Reading the interface of a minibinder against a DinB family protein

Our starting design is a helical minibinder of 71 residues, modelled against a DinB family protein from an Anaerolineales bacterium. All the structures and binding effects discussed here are inferred by computation, and none has been observed experimentally.

Target sequence: MMGKRIVLLQVLTAMPGELATVLAGVDKSSSRIQAEANGWSVADVVQHLLLVEERFQERLQRVVAEERPFLPTIHPSPSEHTRTEPLADLVAEFTQLREQTIAYLTSLKAKSWEKTAVHETEGPVTFHFLVQMIIDHDSDHLNQLQTLTQSPIPNLQ

Starting binder: MADEALREFLKSKNERDYEELLRYAEEMIESGDFGELFEIKFALRRSGDPVAKELLREIWRIKYEKLGYSI

In silico complex, binder last:
């Protein structure tokens, strides 16, 4: 049940709304505060989601276009967190990127979801599994954001 | 069985079933069984229940400390 394409698309579609909900209480003055040394601010997490989404789109296109490509891990450096726009603008940009991802996925035939690749750390994977990976990544960052937003600096208490 | 533990937790949301499901998730993280771990996390997220969100957050903390966010 949980592995069906229609359900995965529903969950992917829900992510921007869930992101907005988690961030609804975020004080604009605190969106860039790092809760601990070398920790991520809320703005860091959203920029990371932007960078990952762009690279994930490229990854999916490679898997469709190539035969069993090798996929390096996606791990953007915090040094790439160079955006200075308000948090709401970054969230809107993520929403637009996710809509592009969903449009692309919807354009594909079911057979494309069976295409294979070799992931650097996971080994042999299908396109379907890679979509599950981005959903899991979304979930992990929503949990991270929930921690950052629901306690006033829990690691400093 | 992890499937049964998931179903029982989603019905009851009690501490016993919480701890049993968490134990399975910890074993999956340790063994690298991420397909089944994904199914558990996916179901917890979709339930929308506050206790399921707490469990999902605890599973996230354990997974993050071991594996980070790379994909």
């Amino acid at each position: 049940m949980m592995g069906k394409r229609i359900v995965l698309l529903q969950v992917l579609t829900a992510m921007p709304g869930e992101l907005a909900t988690v961030l609804a209480g975020v004080d604009k003055s605190s969106s860039r505060i790092q809760a601990e040394a070398n920790g991520w601010s809320v703005a860091d997490v959203v920029q990371h989601l932007l960078l990952v989404e762009e690279r994930f789109q490229e990854r999916l296109q490679r898997v469709v276009a190539e035969e069993r490509p090798f996929l390096p891990t996606i791990h953007p450096s915090p040094s790439e967190h160079t955006r200075t726009e308000p948090l709401a603008d970054l969230v809107a940009e993520f929403t637009q990127l996710r809509e592009q991802t969903i449009a692309y996925l919807t354009s594909l035939k079911a057979k494309s979801w069976e295409k294979t690749a070799v992931h650097e750390t996971e080994g042999p994977v299908t396109f379907h599994f890679l979509v599950q990976m981005i959903i899991d990544h979304d979930s992990d960052h929503l949990n991270q954001l929930q921690t950052l937003t629901q306690s006033p600096i829990p690691n400093l208490q | 069985m992890a499937d049964e533990a998931l179903r029982e937790f989603l019905k009851s949301k009690n501490e016993r079933d919480y701890e049993e499901l968490l134990r399975y998730a910890e074993e999956m993280i340790e063994s690298g069984d991420f397909g089944e771990l994904f199914e558990i996390k996916f179901a917890l997220r979709r339930s929308g229940d506050p206790v399921a969100k707490e469990l999902l957050r605890e599973i996230w903390r354990i997974k993050y400390e071991k594996l980070g966010y790379s994909i």

The binder sits on the target through its third and fourth helices and its tail. On helix 3, Phe38 lies against target Gln132 and Asp136, while Phe42 covers a hydrophobic patch of target Val7, Leu8, Val11 and Ile135. Binder Arg45 forms a salt bridge with target Glu18, and binder Lys41 and Lys63 each pair with target Asp136 and Asp140. Trp60 on helix 4 and Tyr69 in the tail flank target Asp140 and Gln144, and binder Ile71 nestles among target Val52, Phe56, Met133 and His137. This is our first baseline. Each mutant is made from, and compared with, the best design so far.

If the binder is given E39D, it is predicted to bind more strongly. Glu39, on helix 3, rests against target Met2, whereas the shorter aspartate keeps the charge and only grazes Met1. Nearby, binder Phe34 gains packing on target Phe129, Gln132 and Met133, although Ile71 loses target Phe56. The shorter side chain may let helix 3 settle more comfortably. E39D enters the baseline.

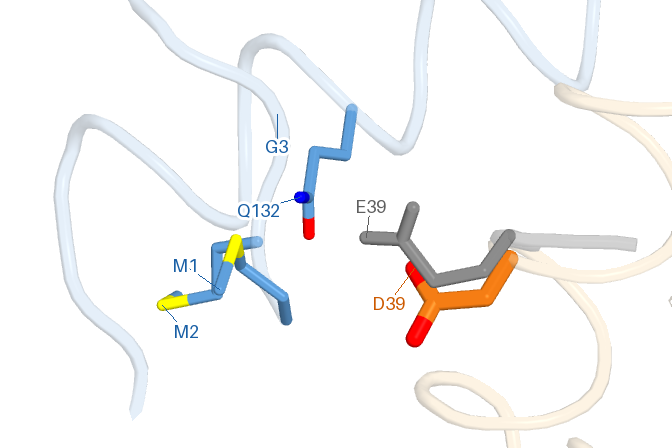
E39D beside target Met1, Met2, Gly3 and Gln132, with the old side chain gray, the new one orange and target residues blue. In every panel, a dashed line is a polar contact in that particular model; the text goes by what most predictions agree on, which may be fewer bonds.

Against this baseline, F42W/R61W/Y69Q is predicted to be a far weaker binder. No reliable pose emerges, so there are no new contacts to read. Tryptophan may be too large for the patch under Phe42, and glutamine gives up the ring that Tyr69 lays on target Asp140, His141 and Gln144. Arg61 has no lasting contact to lose. We cannot divide the blame, and the baseline stands.

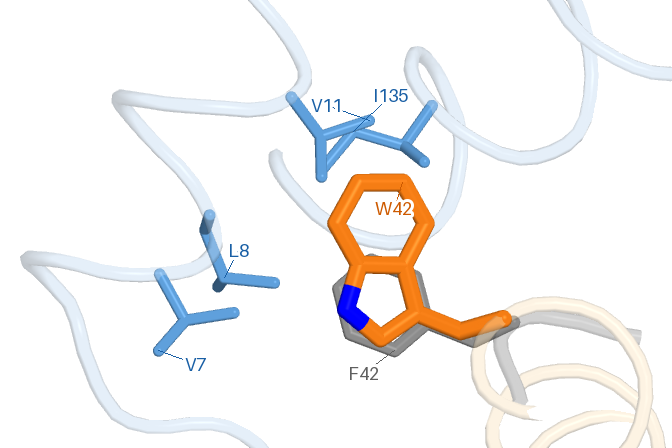
F42W, with the mutant laid onto the earlier pose, near target Val7, Leu8, Val11 and Ile135.

For K41M, the prediction is much poorer binding. Lys41 bridges target Asp136 and Asp140, and with methionine the binder finds no dependable pose. Methionine has a similar length but no charge, so this single mutation suggests that the acidic pair needs a positive partner here. We keep the lysine.

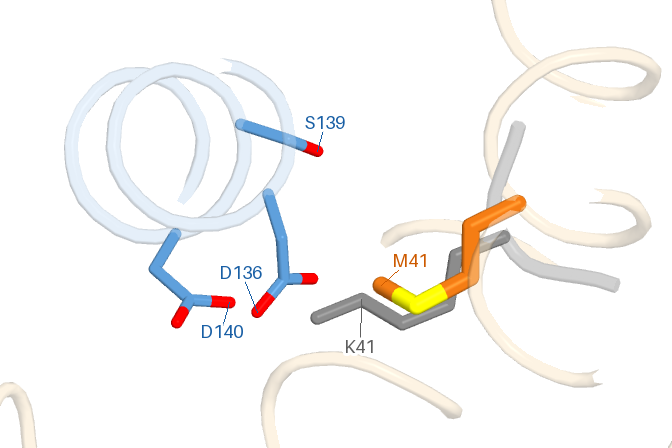
K41M with target Asp136, Ser139 and Asp140.

With F42V/Y69T/S70Y, the binder is expected to hold the target less strongly. Val42 only brushes target Val7 and Val11, leaving much of the hydrophobic patch uncovered. Thr69 hydrogen-bonds to target Asp140 but no longer reaches His141 or Gln144. Tyr70 trades the serine's contact with target His75 for His119, Thr121, Glu122 and Met133, including a hydrogen bond to Glu122. These gains apparently cannot pay for shrinking two aromatic residues, and the mutant is set aside.

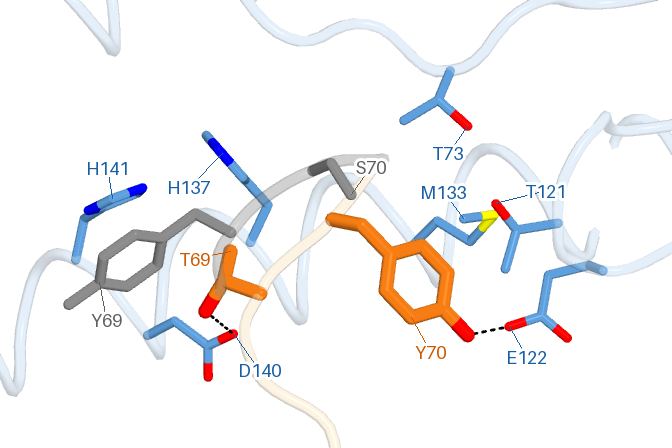
Y69T and S70Y among target Thr73, Thr121, Glu122, Met133, His137, Asp140 and His141.

Compared with the baseline, K53R is probably the weaker binder in the model. Lys53, on helix 4, makes no persistent contact, and arginine just reaches Pro154, Asn155 and Leu156 near the target's C-terminus. Such faint contacts do not explain the loss. Lys53 stays.

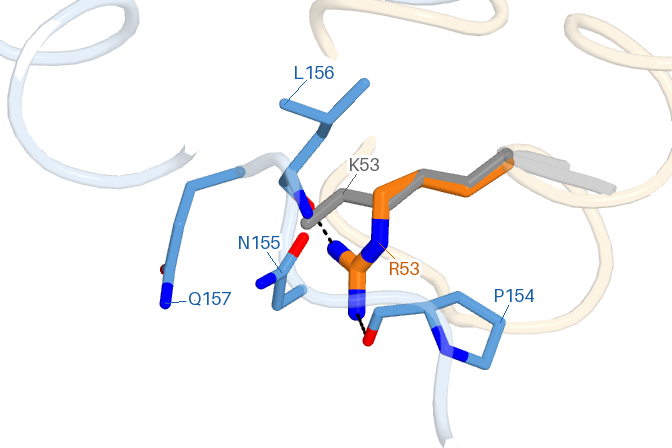
K53R near target Pro154, Asn155, Leu156 and Gln157.

R57E is computed to be roughly neutral. Arg57 skims target Asn143, Gln146 and Thr147 in this baseline, and glutamate still skims the first two. Tolerance of a charge reversal suggests that little depends on charge at this polar edge. Notice also that binder Phe34 moves to target Glu122 while binder Phe38 takes over target Phe129 and Met133, an exchange that comes with no clear net cost here. The baseline is unchanged.

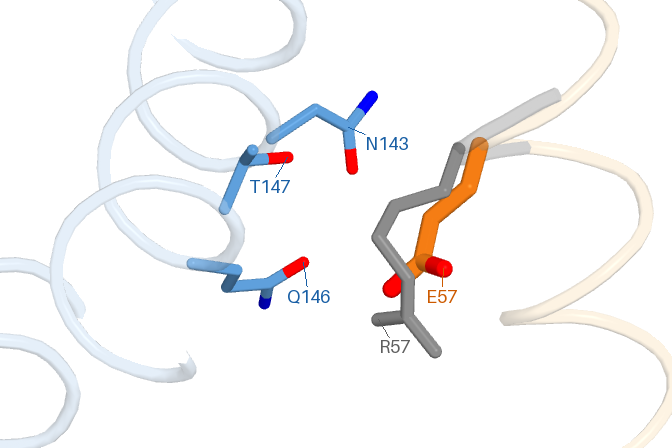
R57E alongside target Asn143, Gln146 and Thr147.

If we introduce W60S, the binder is predicted to bind more tightly. Trp60 lies across target Asp140, Asn143 and Gln144 and hydrogen-bonds to the Asp140 backbone. Serine gives up Gln144 but stays against Asp140 and Asn143 and hydrogen-bonds to both. This surface is polar, so a small hydroxyl plausibly suits it better than a bulky indole. The baseline now carries E39D/W60S.

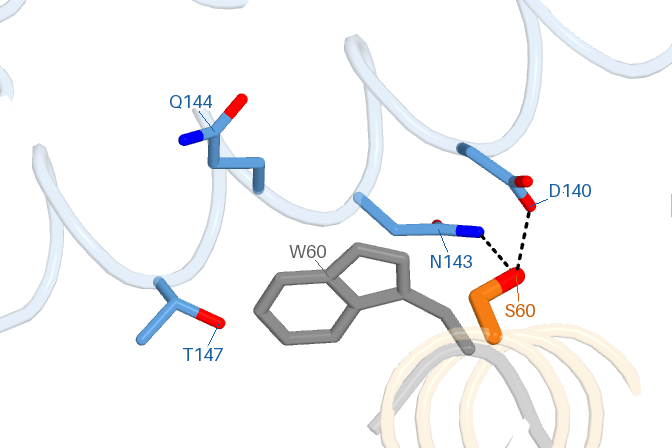
W60S facing target Asp140, Asn143, Gln144 and Thr147.

Next to the new baseline, L56S is expected to be much the weaker binder. Leu56 only grazes target Ser139 and Asn143, and serine keeps a faint touch on Asn143. The Phe34 and Phe38 exchange recurs, but it also accompanied a neutral result, so the contacts explain little. Perhaps leucine supports the binder's own helical packing. It is retained.

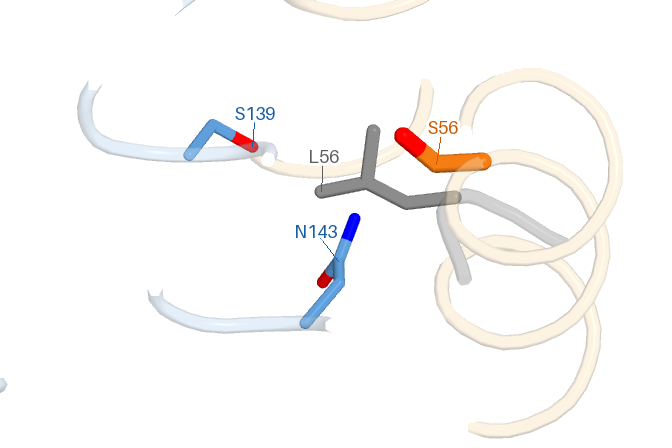
L56S with target Ser139 and Asn143.

The prediction for R45E/R57H/Y69R is weaker binding, and the binder adopts a different pose. Arg45 had paired with target Glu18 and hydrogen-bonded to the Ile135 backbone, whereas Glu45 pairs with target Arg68. His57 leaves target Asn143 and Gln146 for Lys4, Thr126, His128 and Phe129, and Arg69 forms salt bridges with target Asp136 and Asp140. Repulsion from Glu18 could disfavor the original pose, though no mutation is isolated. New salt bridges need not mean a better design, and we keep the baseline.

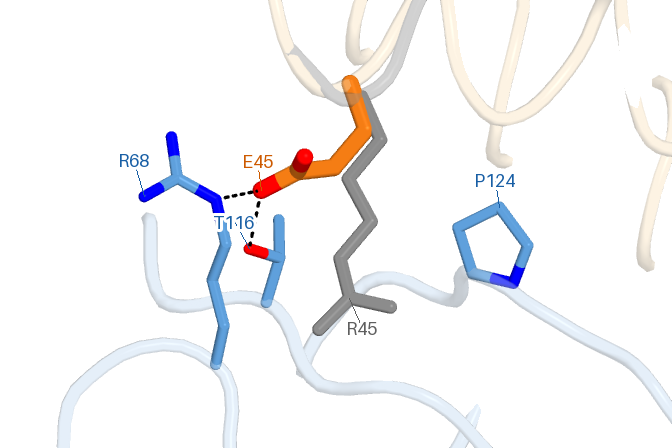
R45E, with the old binder laid onto the new pose, near target Arg68, Thr116 and Pro124.

Mutating the binder by F34I/R45V/I71L is predicted to weaken binding greatly. Ile34 touches target Glu122 in place of the Phe129 region. Val45 loses the Glu18 salt bridge and the Ile135 hydrogen bond, barely reaching target Ser139. Leu71 keeps the isoleucine's packing and backbone hydrogen bonds and adds packing on target Phe56 and Ile74. Losing the arginine is therefore the likeliest cause, though unproven. None of these mutations is kept.

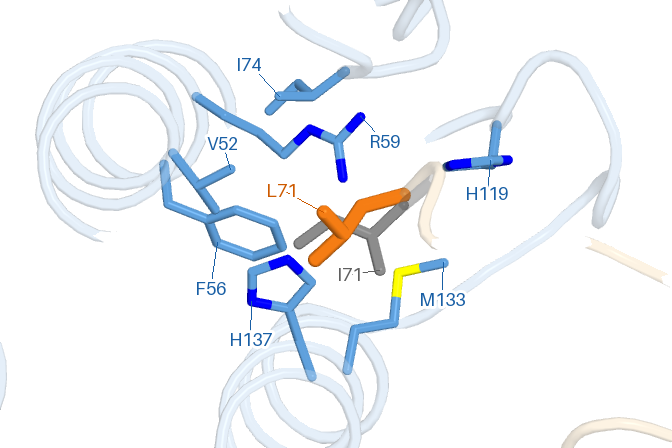
I71L among target Val52, Phe56, Arg59, Ile74, His119, Met133 and His137.

K53R, now made on the baseline containing Ser60, is predicted to bind about as well as its parent. Neither lysine nor arginine holds a lasting target contact. The same mutation was unfavorable earlier, so its effect may depend on the background, but neither comparison gives a reason to adopt it.

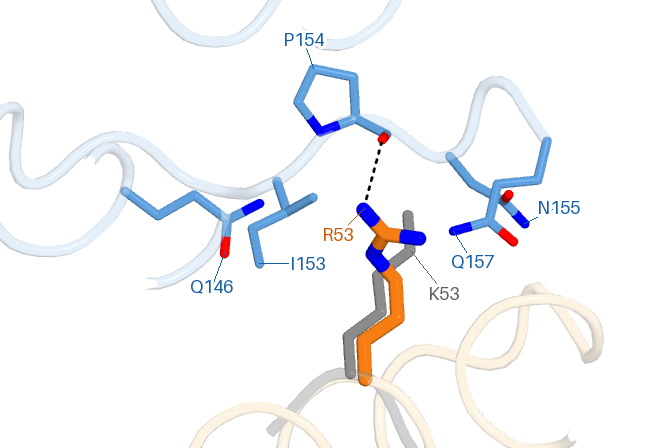
K53R in the vicinity of target Gln146, Ile153, Pro154, Asn155 and Gln157.

F34V/R45N/I71Y comes out as a far poorer binder in the prediction. Val34 moves to target Glu122, and Asn45 merely brushes target Val11, again forfeiting the arginine's links. Tyr71 hydrogen-bonds to target Asp136 and Asp140 but loses the Val52 packing and the backbone bond to Ile74. The pose shifts, and binder Ser60 stops packing on target Asp140 and Asn143. Both the missing charge and the larger terminal residue may contribute. The baseline stands.

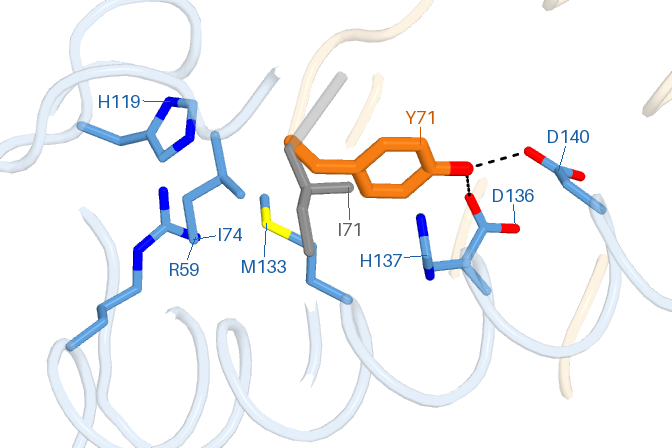
I71Y with target Arg59, Ile74, His119, Met133, Asp136, His137 and Asp140.

Given R61K, the binder is expected to bind about as strongly as before. Neither side chain engages the target steadily from this helix 4 position, and the charge is conserved, which fits a neutral result. Arg61 stays.

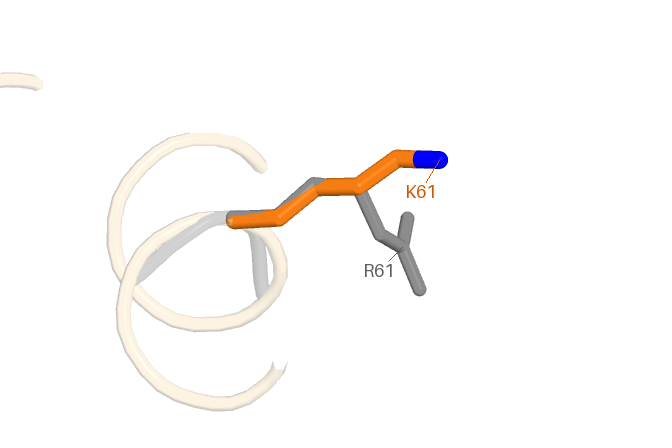
R61K, with no target residue close enough to be drawn.

Relative to the baseline, F38Y/L56I/K63E is predicted to bind far more weakly, and no trustworthy pose is found. Phe38 had packed on target Gln132, Ile135 and Asp136, where an added hydroxyl might not fit. Isoleucine changes the shape of the sensitive position 56. Glu63 puts a negative charge where lysine paired with target Asp136 and Asp140. Repulsion is an attractive explanation, but any of the three could matter, and all are discarded.

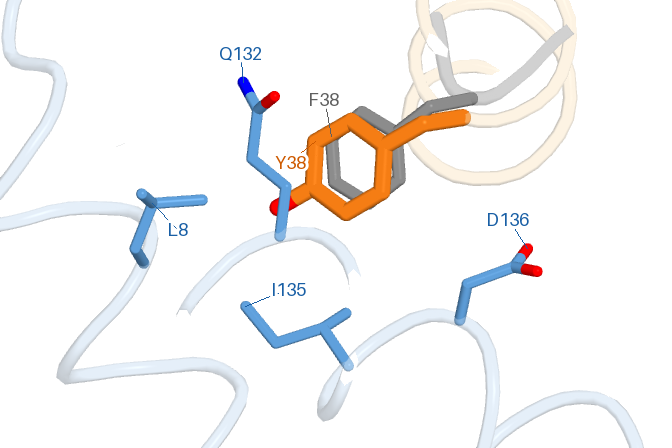
F38Y, with the mutant laid onto the earlier pose, near target Leu8, Gln132, Ile135 and Asp136.

For S70V, the computed effect is about neutral. Ser70 in the tail rests on target His75, and valine keeps that contact while adding Thr73. The serine hydroxyl seems dispensable, yet the extra packing brings no clear gain, so the baseline keeps serine.

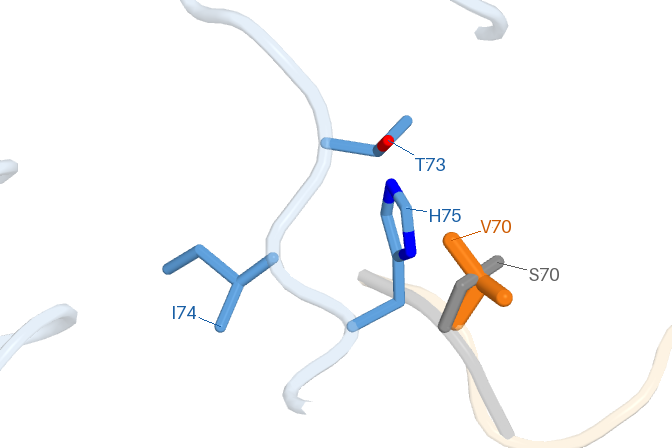
S70V beside target Thr73, Ile74 and His75.

If the binder carries L56F, it is predicted to bind much less strongly. Phenylalanine packs on target Ser139, which leucine only grazed, and loses the faint contact with Asn143. The interface again offers little explanation. Since both a smaller and a larger residue fare badly alone, the particular shape of leucine may be what counts. Leu56 remains.

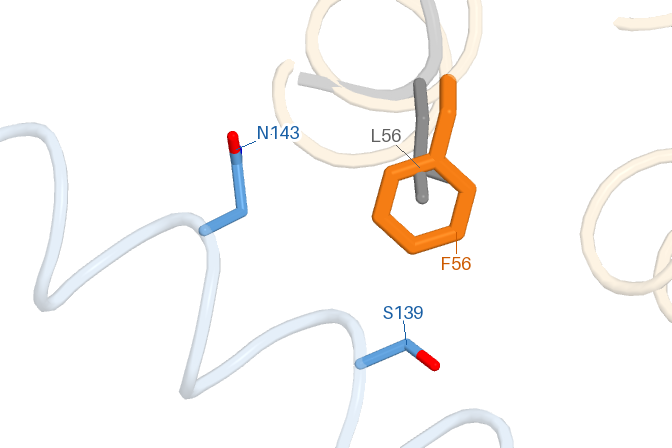
L56F with target Ser139 and Asn143.

Versus the baseline, F34L is probably an equally good binder, according to the model. Phe34 covers target Phe129, Gln132, Met133 and Asp136, whereas leucine touches Glu122. Binder Phe38 takes up target Phe129 and Met133 while releasing Ile135, and binder Asp39 gains a hydrogen bond to target Gln132. These neighbors seem to compensate for the missing ring. The mutation is not adopted.

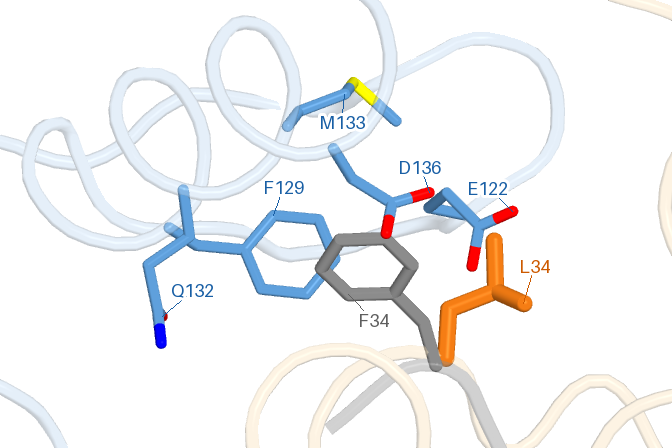
F34L near target Glu122, Phe129, Gln132, Met133 and Asp136.

For F34M/F42L/R46V, the prediction is stronger binding. Met34 packs on target Glu122 and Phe129, and binder Phe38 and Asp39 adjust as they did with F34L. Leu42 keeps target Leu8 and Val11 while giving up Val7 and Ile135. Val46 only grazes target Val7 and Val11, on which the arginine had packed. Aliphatic residues may fit this patch more comfortably, and valine removes a charge from beside it, but no single mutation can take the credit. All three enter the baseline.

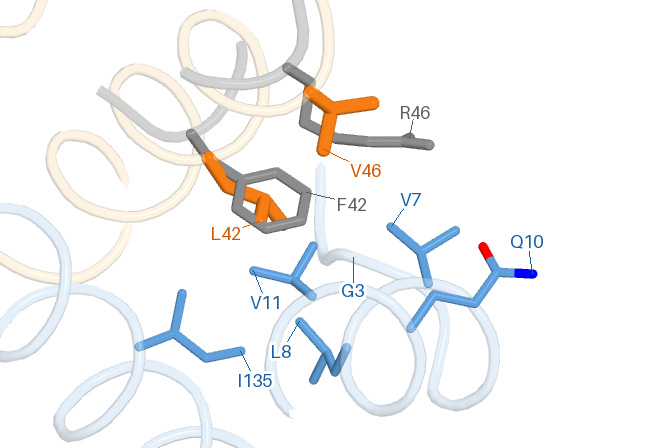
F42L and R46V over target Gly3, Val7, Leu8, Gln10, Val11 and Ile135.

The best design overall is thus F34M/E39D/F42L/R46V/W60S. It is predicted to bind far better than the starting design, and its interface is modelled with confidence.

Final binder: MADEALREFLKSKNERDYEELLRYAEEMIESGDMGELFDIKLALRVSGDPVAKELLREISRIKYEKLGYSI

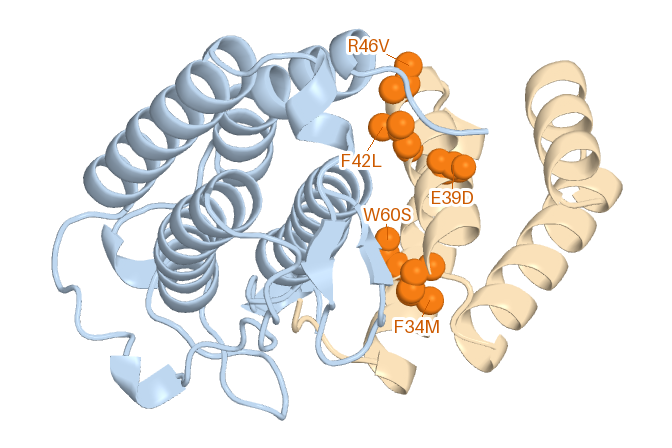
The whole final complex, with the target pale blue, the binder pale orange and side chains that differ from the start as orange spheres.

What does this target want? The predictions favor positive charge facing its acidic residues: binder Lys41 and Lys63 at target Asp136 and Asp140, and binder Arg45 at target Glu18. Only Lys41 is tested alone, but every mutant that removes one of these charges fares worse.

Around those charges, the predictions favor hydrophobic side chains of suitable size. Binder Phe38 covers target Phe129 and Met133 with help from Met34, and binder Leu42, with Val46 beside it, meets target Leu8 and Val11. In the tail, Tyr69 lies on target Asp140, His141 and Gln144, while Ile71 combines packing with backbone hydrogen bonds. Small polar residues are favored at binder positions 39 and 60, with aspartate near target Gln132 and serine at target Asp140 and Asn143.

Binder positions 57, 61 and 70 each tolerate a substitution without predicted gain. The predictions argue against neutralizing or reversing the three interface charges, and against replacing Leu56, however little it touches the target. Tryptophan or valine at position 42 and replacements for Tyr69 also deserve caution, although that evidence comes only from combined mutations.